Substitutions in an antibody Fv directed at UPF0102 protein A3F13_00320

The starting design was an antibody Fv modelled against the bacterial UPF0102 protein A3F13_00320, where it sat across a helix, the loop and strand that follow it, and the C-terminal tail. Every structure and outcome described here came from a computer prediction, and none was measured in a laboratory.

Target sequence: MSVDLEKNTVVIGNLAEEDACQFLKKQGLIFVEKNFTVYDQNGKKNGEIDLIMRDGDYHVFIEVKTRSNPNYGNSLEMISKQKIARIIRTATRFLQHGDLLDNTYCRFDVIGISQSLEKPNTQTITWIKDAFQVQY

Starting design: VH: QVQLVQSGAEVKKPGASVKVSCKASGYTFIRSYINWVRQAPRQGLEWMGMIRVEDGDTRYAQKFKDRVTMTRDTSTSTVYMELSSLRSEDTAVYYCARSSAQILRLGLSYWGQGTLVTVSS VL: DIVMTQTPLSLSVTPGQPASISCRSSESIEYSQGLILLYWYLHKPGQPPQLLIYLAEDLFSGVPDRFSGSGSGTDFTLKISRVEAEDVGVYYCMQGLQIPPTFGGGTKVEIK

Co-folded model of the target and the binder:
């Protein structure tokens, strides 16, 4: 059960995540879950996945990034190694709960959402498939 | 329900070869690695190598590289490990174990029951 | 190859009491910050090894929560909060960062 506890922060994140979700549904992906969060033994947040979807045989774990200034997002904004580790741990916990650990393909995507400079109230969506991997 | 079922115990003479089988069920066989790990009497666990089931690509521990061959048969969901030029110190229980190239990396999530190979003259 | 060193070699534990097993790697086994490729296995008498903990601290499916893993850098610990008869066996740590993956020497846990 996912409950939004921080109204301003979660509402803003939910709106961006809903836009990403709808965009990906139009691309043929199937919604699974949003805002999946894990906590450590001290009750502190230890990771979060913004959006989880299926693309055929893949479980797709999606980081949604929002920018208010498109000029600032010129290059692919790098996800820190710390964030990548947290995403991987959180995805592992999700797959374990579903009895899917090592039984499904998975990948990690990034959706970038920025407001159009030229047309107010429009968005530019950038989809980076397979943005990072757990390498051997 | 993941299962790895291995072939039965074998007794061999020095210089012979042994081929141990590992039949998999209960998961997507083609999308896994099968690893081989052995344990000699009163010793710890020793990794020997792995095979990527999808294409048969293998990685062997340097110690075994010239004596071990791992193969698979996707039609029967079975992996084989053959160890040649056996010596008495190859007496051990041989385990197959599954890993994934994805999240667990080389973590060995499920293991076969083991196959005792005894090498004696 | 990365050498994994376990201590102690054996433990004799009164049922219901805690147990702690140490594992040290000869070099860092961190893939990326916060992702430590350390695994714990239990080898019970008459059974194959079974995975207990993956990525240093995460419980594998079906493993009781009296087991926990921790550690950083090169020093790692497996804890059992209350040892039960079914926990008897040899515990192994393993690093999964480099090929070949390598095991610690094992820690035998017994009930006294």
């Amino acid at each position: 059960m996912s409950v939004d506890l921080e109204k301003n922060t979660v509402v803003i994140g939910n709106l961006a995540e809903e836009d990403a979700c709808q965009f990906l549904k139009k691309q043929g992906l199937i919604f699974v879950e949003k805002n999946f969060t894990v906590y450590d033994q001290n009750g502190k947040k230890n990771g979060e996945i913004d959006l989880i979807m299926r693309d055929g045989d893949y479980h797709v774990f999606i980081e949604v990034k929002t920018r208010s200034n498109p000029n600032y997002g010129n290059s692919l904004e790098m996800i820190s190694k710390q964030k990548i580790a947290r995403i991987i741990r959180t995805a592992t916990r999700f797959l374990q709960h579903g009895d899917l650990l090592d039984n499904t393909y998975c990948r990690f995507d990034v959706i970038g959402i920025s407001q159009s400079l030229e047309k107010p109230n429009t968005q530019t969506i950038t989809w980076i498939k397979d943005a990072f991997q757990v390498q051997y | 329900q993941v299962q790895l079922v291995q072939s039965g115990a074998e007794v061999k003479k020095p210089g012979a070869s042994v081929k141990v089988s590992c039949k998999a069920s209960g998961y997507t066989f083609i999308r896994s690695y099968i690893n081989w790990v052995r344990q000699a009497p009163r010793q710890g666990l020793e990794w020997m190598g792995m095979i990527r089931v999808e294409d048969g690509d293998t990685r062997y521990a340097q110690k075994f590289k010239d004596r071990v061959t791992m193969t698979r048969d996707t039609s029967t969901s079975t992996v084989y490990m053959e160890l040649s030029s056996l010596r008495s110190e190859d007496t051990a229980v041989y385990y197959c174990a599954r890993s994934s190239a994805q999240i667990l990396r080389l973590g060995l999530s499920y293991w076969g029951q083991g196959t005792l190979v005894t090498v004696s003259s | 190859d990365i050498v994994m060193t376990q201590t102690p070699l054996s433990l004799s534990v009164t049922p219901g009491q805690p147990a702690s097993i140490s594992c040290r790697s000869s070099e860092s086994i961190e893939y990326s910050q916060g992702l430590i490729l350390l695994y714990w296995y239990l080898h019970k008498p008459g059974q194959p090894p079974q995975l207990l903990i993956y990525l240093a601290e995460d419980l594998f499916s079906g493993v009781p929560d009296r087991f926990s893993g921790s550690g950083s850098g090169t020093d790692f610990t497996l804890k059992i909060s209350r040892v039960e008869a079914e926990d008897v066996g040899v515990y192994y740590c393993m690093q999964g960062l480099q090929i070949p993956p390598t095991f610690g020497g094992g820690t035998k846990v017994e009930i006294k």

Binder residues carry the prefix H: or L: for the heavy or light chain, and target residues have no prefix. Numbering is sequential along each chain.

CDR-H3 occupied the middle of the site. H:I103 lay against A91, T92 and C106, H:Q102 hydrogen-bonded to the backbone of C106, and their neighbours reached L101, D102 and Y136. The light chain followed the helix, with L:L35 against A85 and I88, L:Y54 against T92 and Q96, and L:D58 in a salt bridge with R93. This design was the first running best, and each step was built on and compared with the running best of the time.

Step 1 made the substitution H:S109Q in CDR-H3, and the variant was expected to bind about as well as the start. Serine only grazed D102, and the longer glutamine did no more. H:Y110 gained a hydrogen bond to D102 while H:S100 lost its own, suggesting that contacts were merely redistributed. The substitution was not kept.

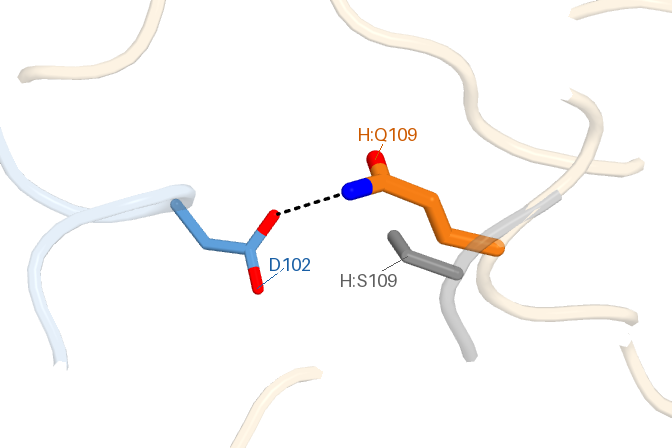
H:S109Q beside target D102, with the old side chain in gray, the new one in orange and the target in blue. Throughout, dashed lines are the polar contacts of just the one model drawn; the discussion ignores those that don't recur across predictions.

Step 2 combined L:L35N in CDR-L1 with L:D58H in CDR-L2, giving what was expected to be a far weaker binder. The variant could not be placed reliably on the target, so its contacts were unknown. A polar amide replaced the leucine that had covered A85 and I88, and histidine removed the negative charge facing R93. Either could have been responsible, and both were discarded.

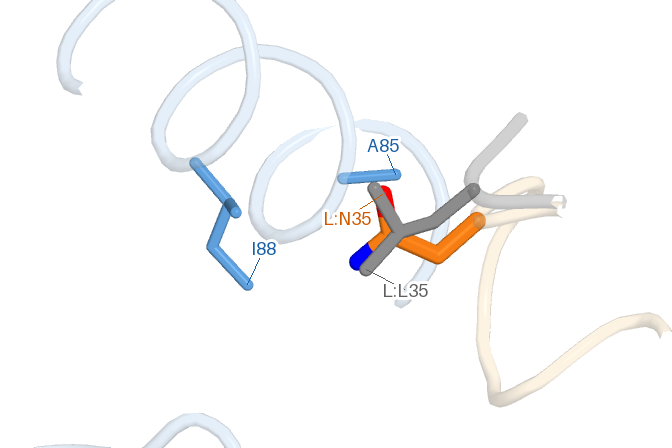
L:L35N near target A85 and I88, with the variant laid onto the earlier design's pose.

In step 3, L:L59N in CDR-L2 left predicted binding essentially unchanged. Both residues hydrogen-bonded to Q96 through their backbone, which probably explains why the side chain mattered little. Packing gained elsewhere came with lost hydrogen bonds in CDR-H3, and the start remained the running best.

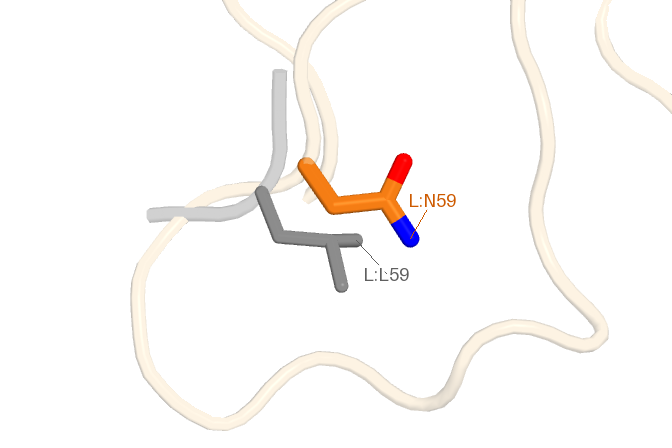
L:L59N, with no target residue close enough to be drawn.

Step 4 tried H:S109N, and the result was expected to be neither a stronger nor a weaker binder. Asparagine only brushed L101 and D102. With serine, glutamine and asparagine faring alike, this position appeared peripheral, and serine stayed.

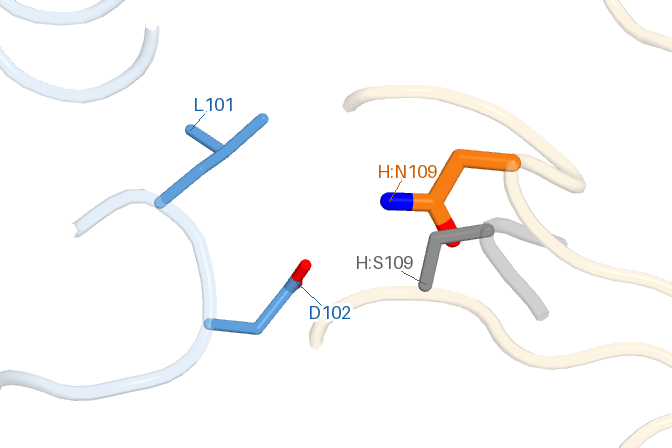
H:S109N beside target L101 and D102.

Step 5 introduced L:Y31N in CDR-L1, and this variant was expected to be a far stronger binder. Tyrosine and asparagine both hydrogen-bonded to the backbone of Q135, so that bond did not explain the difference. Nearby, L:Q33 gained packing against I84 and a hydrogen bond to the backbone of Q133, while CDR-H3 rearranged its contacts with Y136. Removing the bulky ring may have let CDR-L1 settle closer to the tail. The variant became the running best.

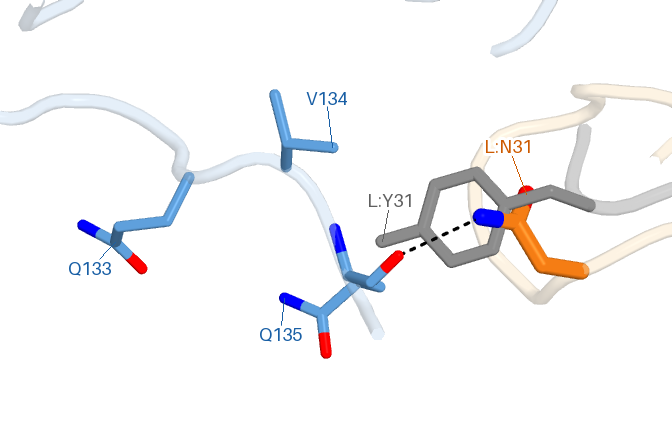
L:Y31N beside target Q133, V134 and Q135.

Step 6 paired H:R31H in CDR-H1 with L:L35Y, and a far weaker binder was expected. In the running best, H:R31 rested on Y105 and L:L35 fitted against A85, I88 and R89, but no dependable pose emerged for the variant. Tyrosine may have been too large for that patch of helix, although its effect could not be separated from that of the histidine. Neither was retained.

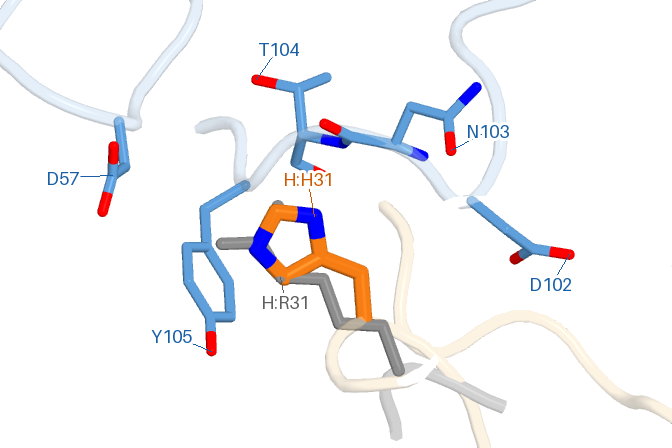
H:R31H with target D57 and D102 through Y105.

In step 7, H:R31L together with L:S61Y in CDR-L2 was expected to make a stronger binder. Where arginine had touched Y105, leucine lay along D102, N103, T104 and Y105, and nearby H:T28 gained a backbone-to-backbone hydrogen bond with D102. L:Y61 kept the backbone hydrogen bond that serine had made to Q96. The contacts suggested that a compact nonpolar side chain suited the D102 loop, but neither substitution was tested alone. Both were carried forward.

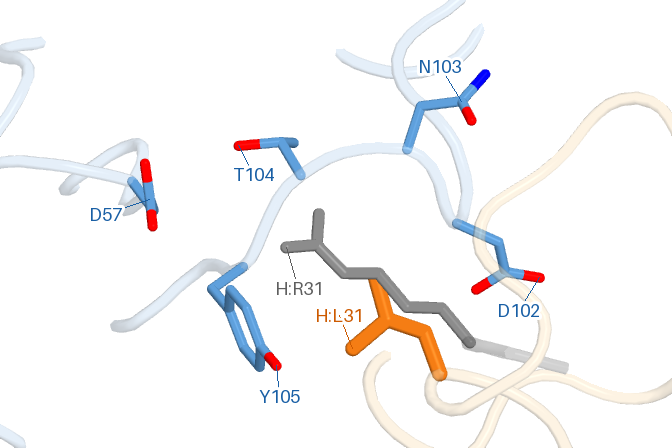
H:R31L with target D57 and D102 through Y105.

Step 8, H:A101S in CDR-H3, made no appreciable difference to expected binding. Alanine had no consistent target contact in the running best, and serine only skimmed D102. H:E54 gained a hydrogen bond to Y105 as H:Q102 lost one to the backbone of T104, apparently an even exchange. Alanine was retained.

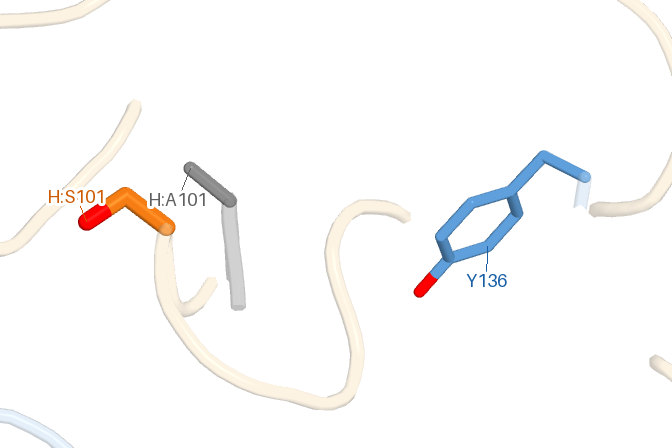
H:A101S near target Y136.

Step 9 placed H:R105F in the same loop, and the variant was expected to be a weaker binder. Arginine had lain against V134 and Y136 and made a backbone hydrogen bond to Y136. Phenylalanine kept the packing and extended it to Q135, but the hydrogen bond disappeared, as did the contact of H:I103 with A91. The rigid ring may have shifted the loop, or the positive charge may have been useful near the target's C-terminus. Arginine stayed.

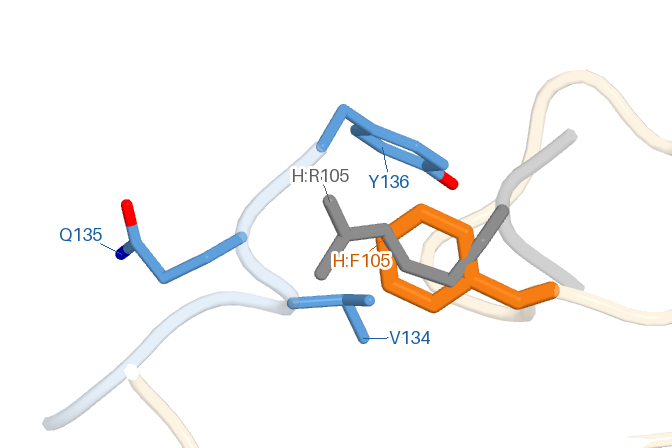
H:R105F against target V134, Q135 and Y136.

With L:Y61H in step 10, predicted binding held about level. Histidine preserved the backbone hydrogen bond to Q96 and also leaned on that residue, while CDR-H3 lost contacts with A91 and T104. Serine, tyrosine and histidine had all supported the bond, so it seemed indifferent to the side chain. The running best was unchanged.

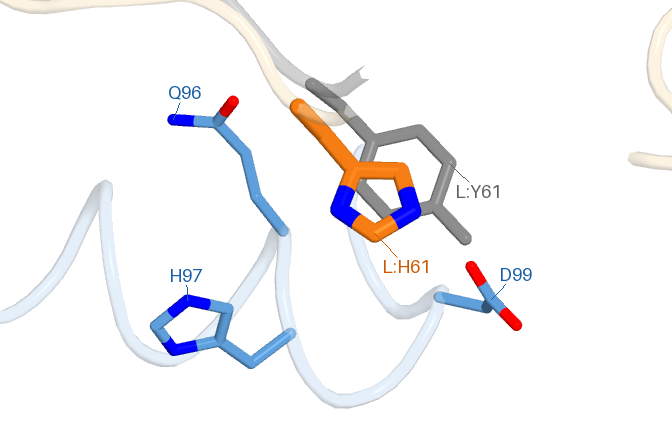
L:Y61H near target Q96, H97 and D99.

Step 11 shortened a CDR-L1 side chain through L:Q33N, and a comparable binder was expected. Asparagine kept the hydrogen bonds to the backbone of Q133 and Q135 and the packing against I84 and Q135, exchanging V134 for I88. An amide of either length could evidently reach the tail's backbone. Glutamine remained in place.

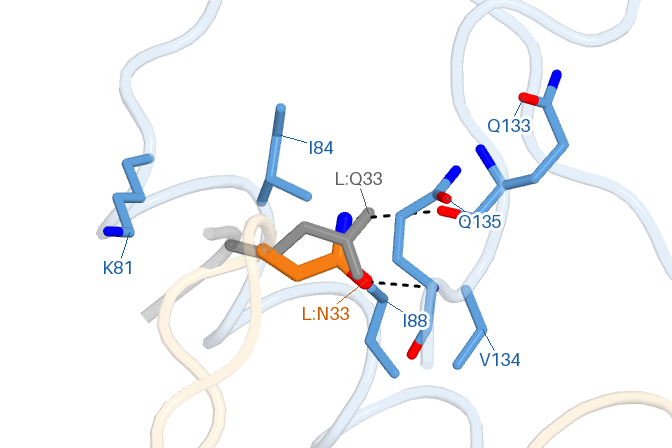
L:Q33N among target K81, I84, I88 and Q133 through Q135.

Step 12 made H:G107M in CDR-H3, which was expected to yield a stronger binder. Glycine had made no lasting contact with the target, whereas methionine reached L101. Its flexible, nonpolar side chain probably covered hydrophobic surface that glycine had left open. Elsewhere, H:I103 gained contact with I88, L:L37 met Y136 and H:E54 hydrogen-bonded to Y105, although H:Q102 lost its bond to T104. This variant became the running best.

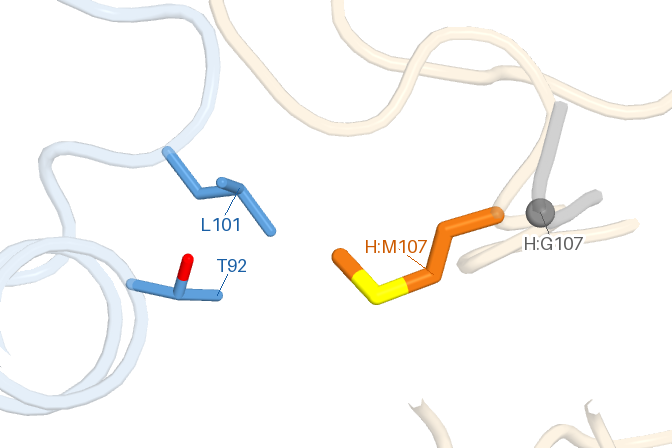
H:G107M beside target T92 and L101.

In step 13, L:N31T was expected to bind about as well as the running best. Threonine still rested against Q135 but lacked the hydrogen bond to its backbone, and L:L35 and L:D58 picked up packing elsewhere. This supported the inference that small size mattered more here than the bond. Asparagine was kept.

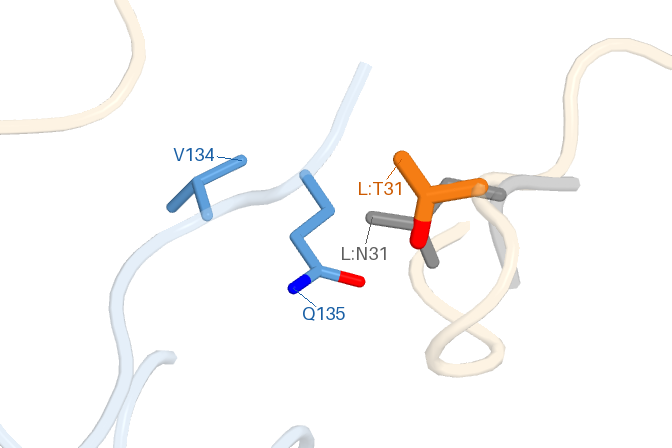
L:N31T beside target V134 and Q135.

Step 14 joined H:S32A in CDR-H1 to L:N31S, again with little change in predicted strength. H:A32, like the serine before it, hardly reached D102. L:S31 gave up the contacts with Q135 and lay against Y136, while H:Y27 and H:T28 lost contacts with D102. Another small, neutral residue thus seemed acceptable in place of L:N31, at least in this pairing. Neither substitution was adopted.

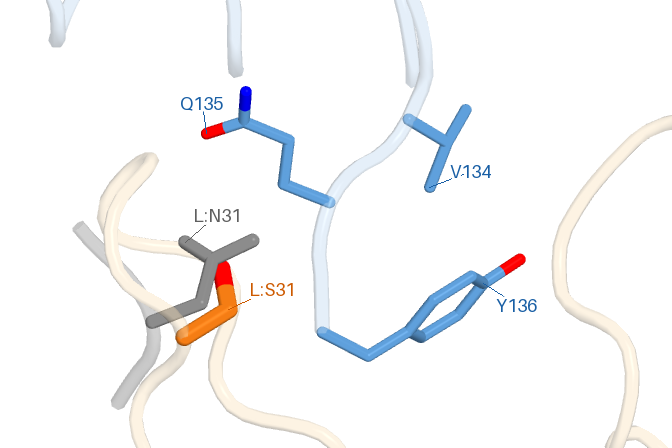
L:N31S beside target V134, Q135 and Y136.

Step 15 tested L:N31D, and the variant was expected to be a weaker binder. Aspartate lost the hydrogen bond and most of the contact with Q135, and H:R105, L:Q33 and L:L37 each lost contacts with the tail. Because aspartate matches asparagine in size, and threonine and serine had managed without the bond, its negative charge was the likeliest cause. It was rejected.

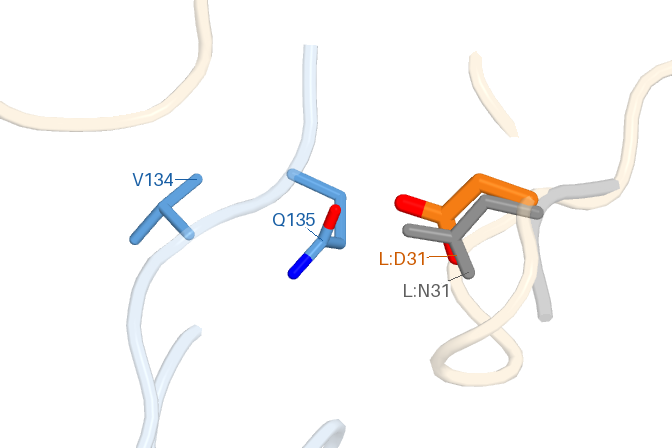
L:N31D beside target V134 and Q135.

Step 16 combined H:Q102G in CDR-H3 with L:Q33N, and the expectation was a weaker binder. H:Q102 had lain against Y105 and hydrogen-bonded to the backbone of C106, whereas glycine scarcely touched either. L:N33 kept its hydrogen bonds to the tail. Since L:Q33N alone had been neutral in step 11, albeit in an earlier background, the missing heavy-chain glutamine probably accounted for the decline. The pair was set aside.

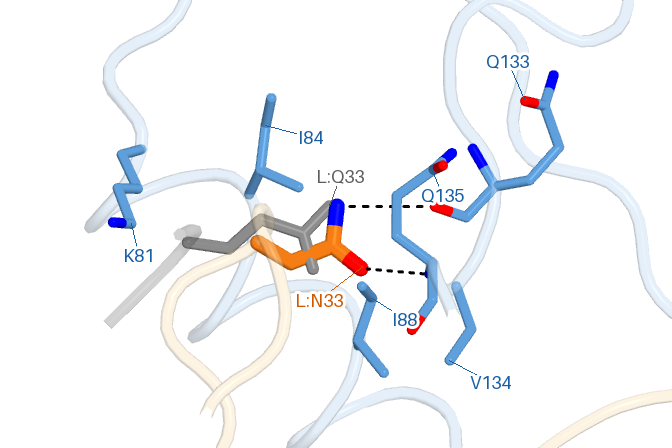
L:Q33N with target K81, I84, I88 and Q133 through Q135.

The best design overall was the variant from step 12, carrying H:R31L, H:G107M, L:Y31N and L:S61Y. Its interface was predicted with confidence, and it was expected to be a far stronger binder than the start.

Final design: VH: QVQLVQSGAEVKKPGASVKVSCKASGYTFILSYINWVRQAPRQGLEWMGMIRVEDGDTRYAQKFKDRVTMTRDTSTSTVYMELSSLRSEDTAVYYCARSSAQILRLMLSYWGQGTLVTVSS VL: DIVMTQTPLSLSVTPGQPASISCRSSESIENSQGLILLYWYLHKPGQPPQLLIYLAEDLFYGVPDRFSGSGSGTDFTLKISRVEAEDVGVYYCMQGLQIPPTFGGGTKVEIK

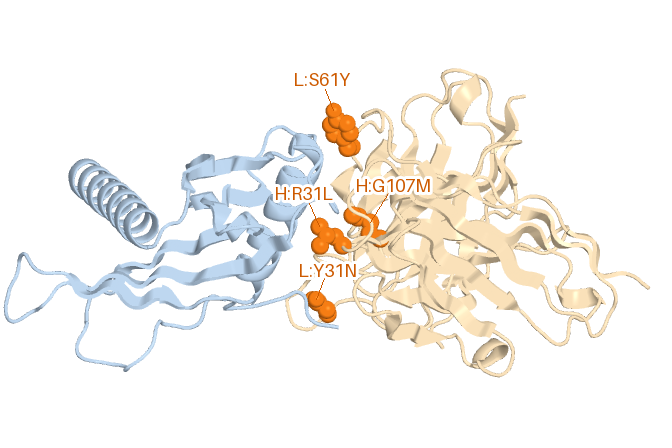
The whole final complex, with the target in pale blue, the binder in pale orange and the side chains that differ from the start as orange spheres.

Taken together, the predictions favored a binder that engaged the tail, the helix and the adjoining loop and strand at once. At the tail, they favored a small, uncharged polar residue such as L:N31, an amide such as L:Q33 to bond with the target's backbone, and H:R105 against Y136. Along the helix, the nonpolar L:L35 and H:I103 covered A85, I88 and T92, L:Y54 and the backbone of L:Y61 held Q96, and the acidic L:D58 paired with an arginine, R89 in the final model. At the loop and strand, they favored the hydrophobic H:M107 on L101, H:L31 along D102 to Y105 (introduced together with L:Y61), and the amide of H:Q102 at the backbone of C106, while H:R98 and H:S100 supplied polar partners for D102.

The changes to avoid, on these predictions, were tyrosine or aspartate in place of L:N31, phenylalanine in place of H:R105, and probably removal of the H:Q102 side chain. Replacing L:L35 with a polar or bulky residue also looked hazardous, although it was only ever tried alongside another substitution.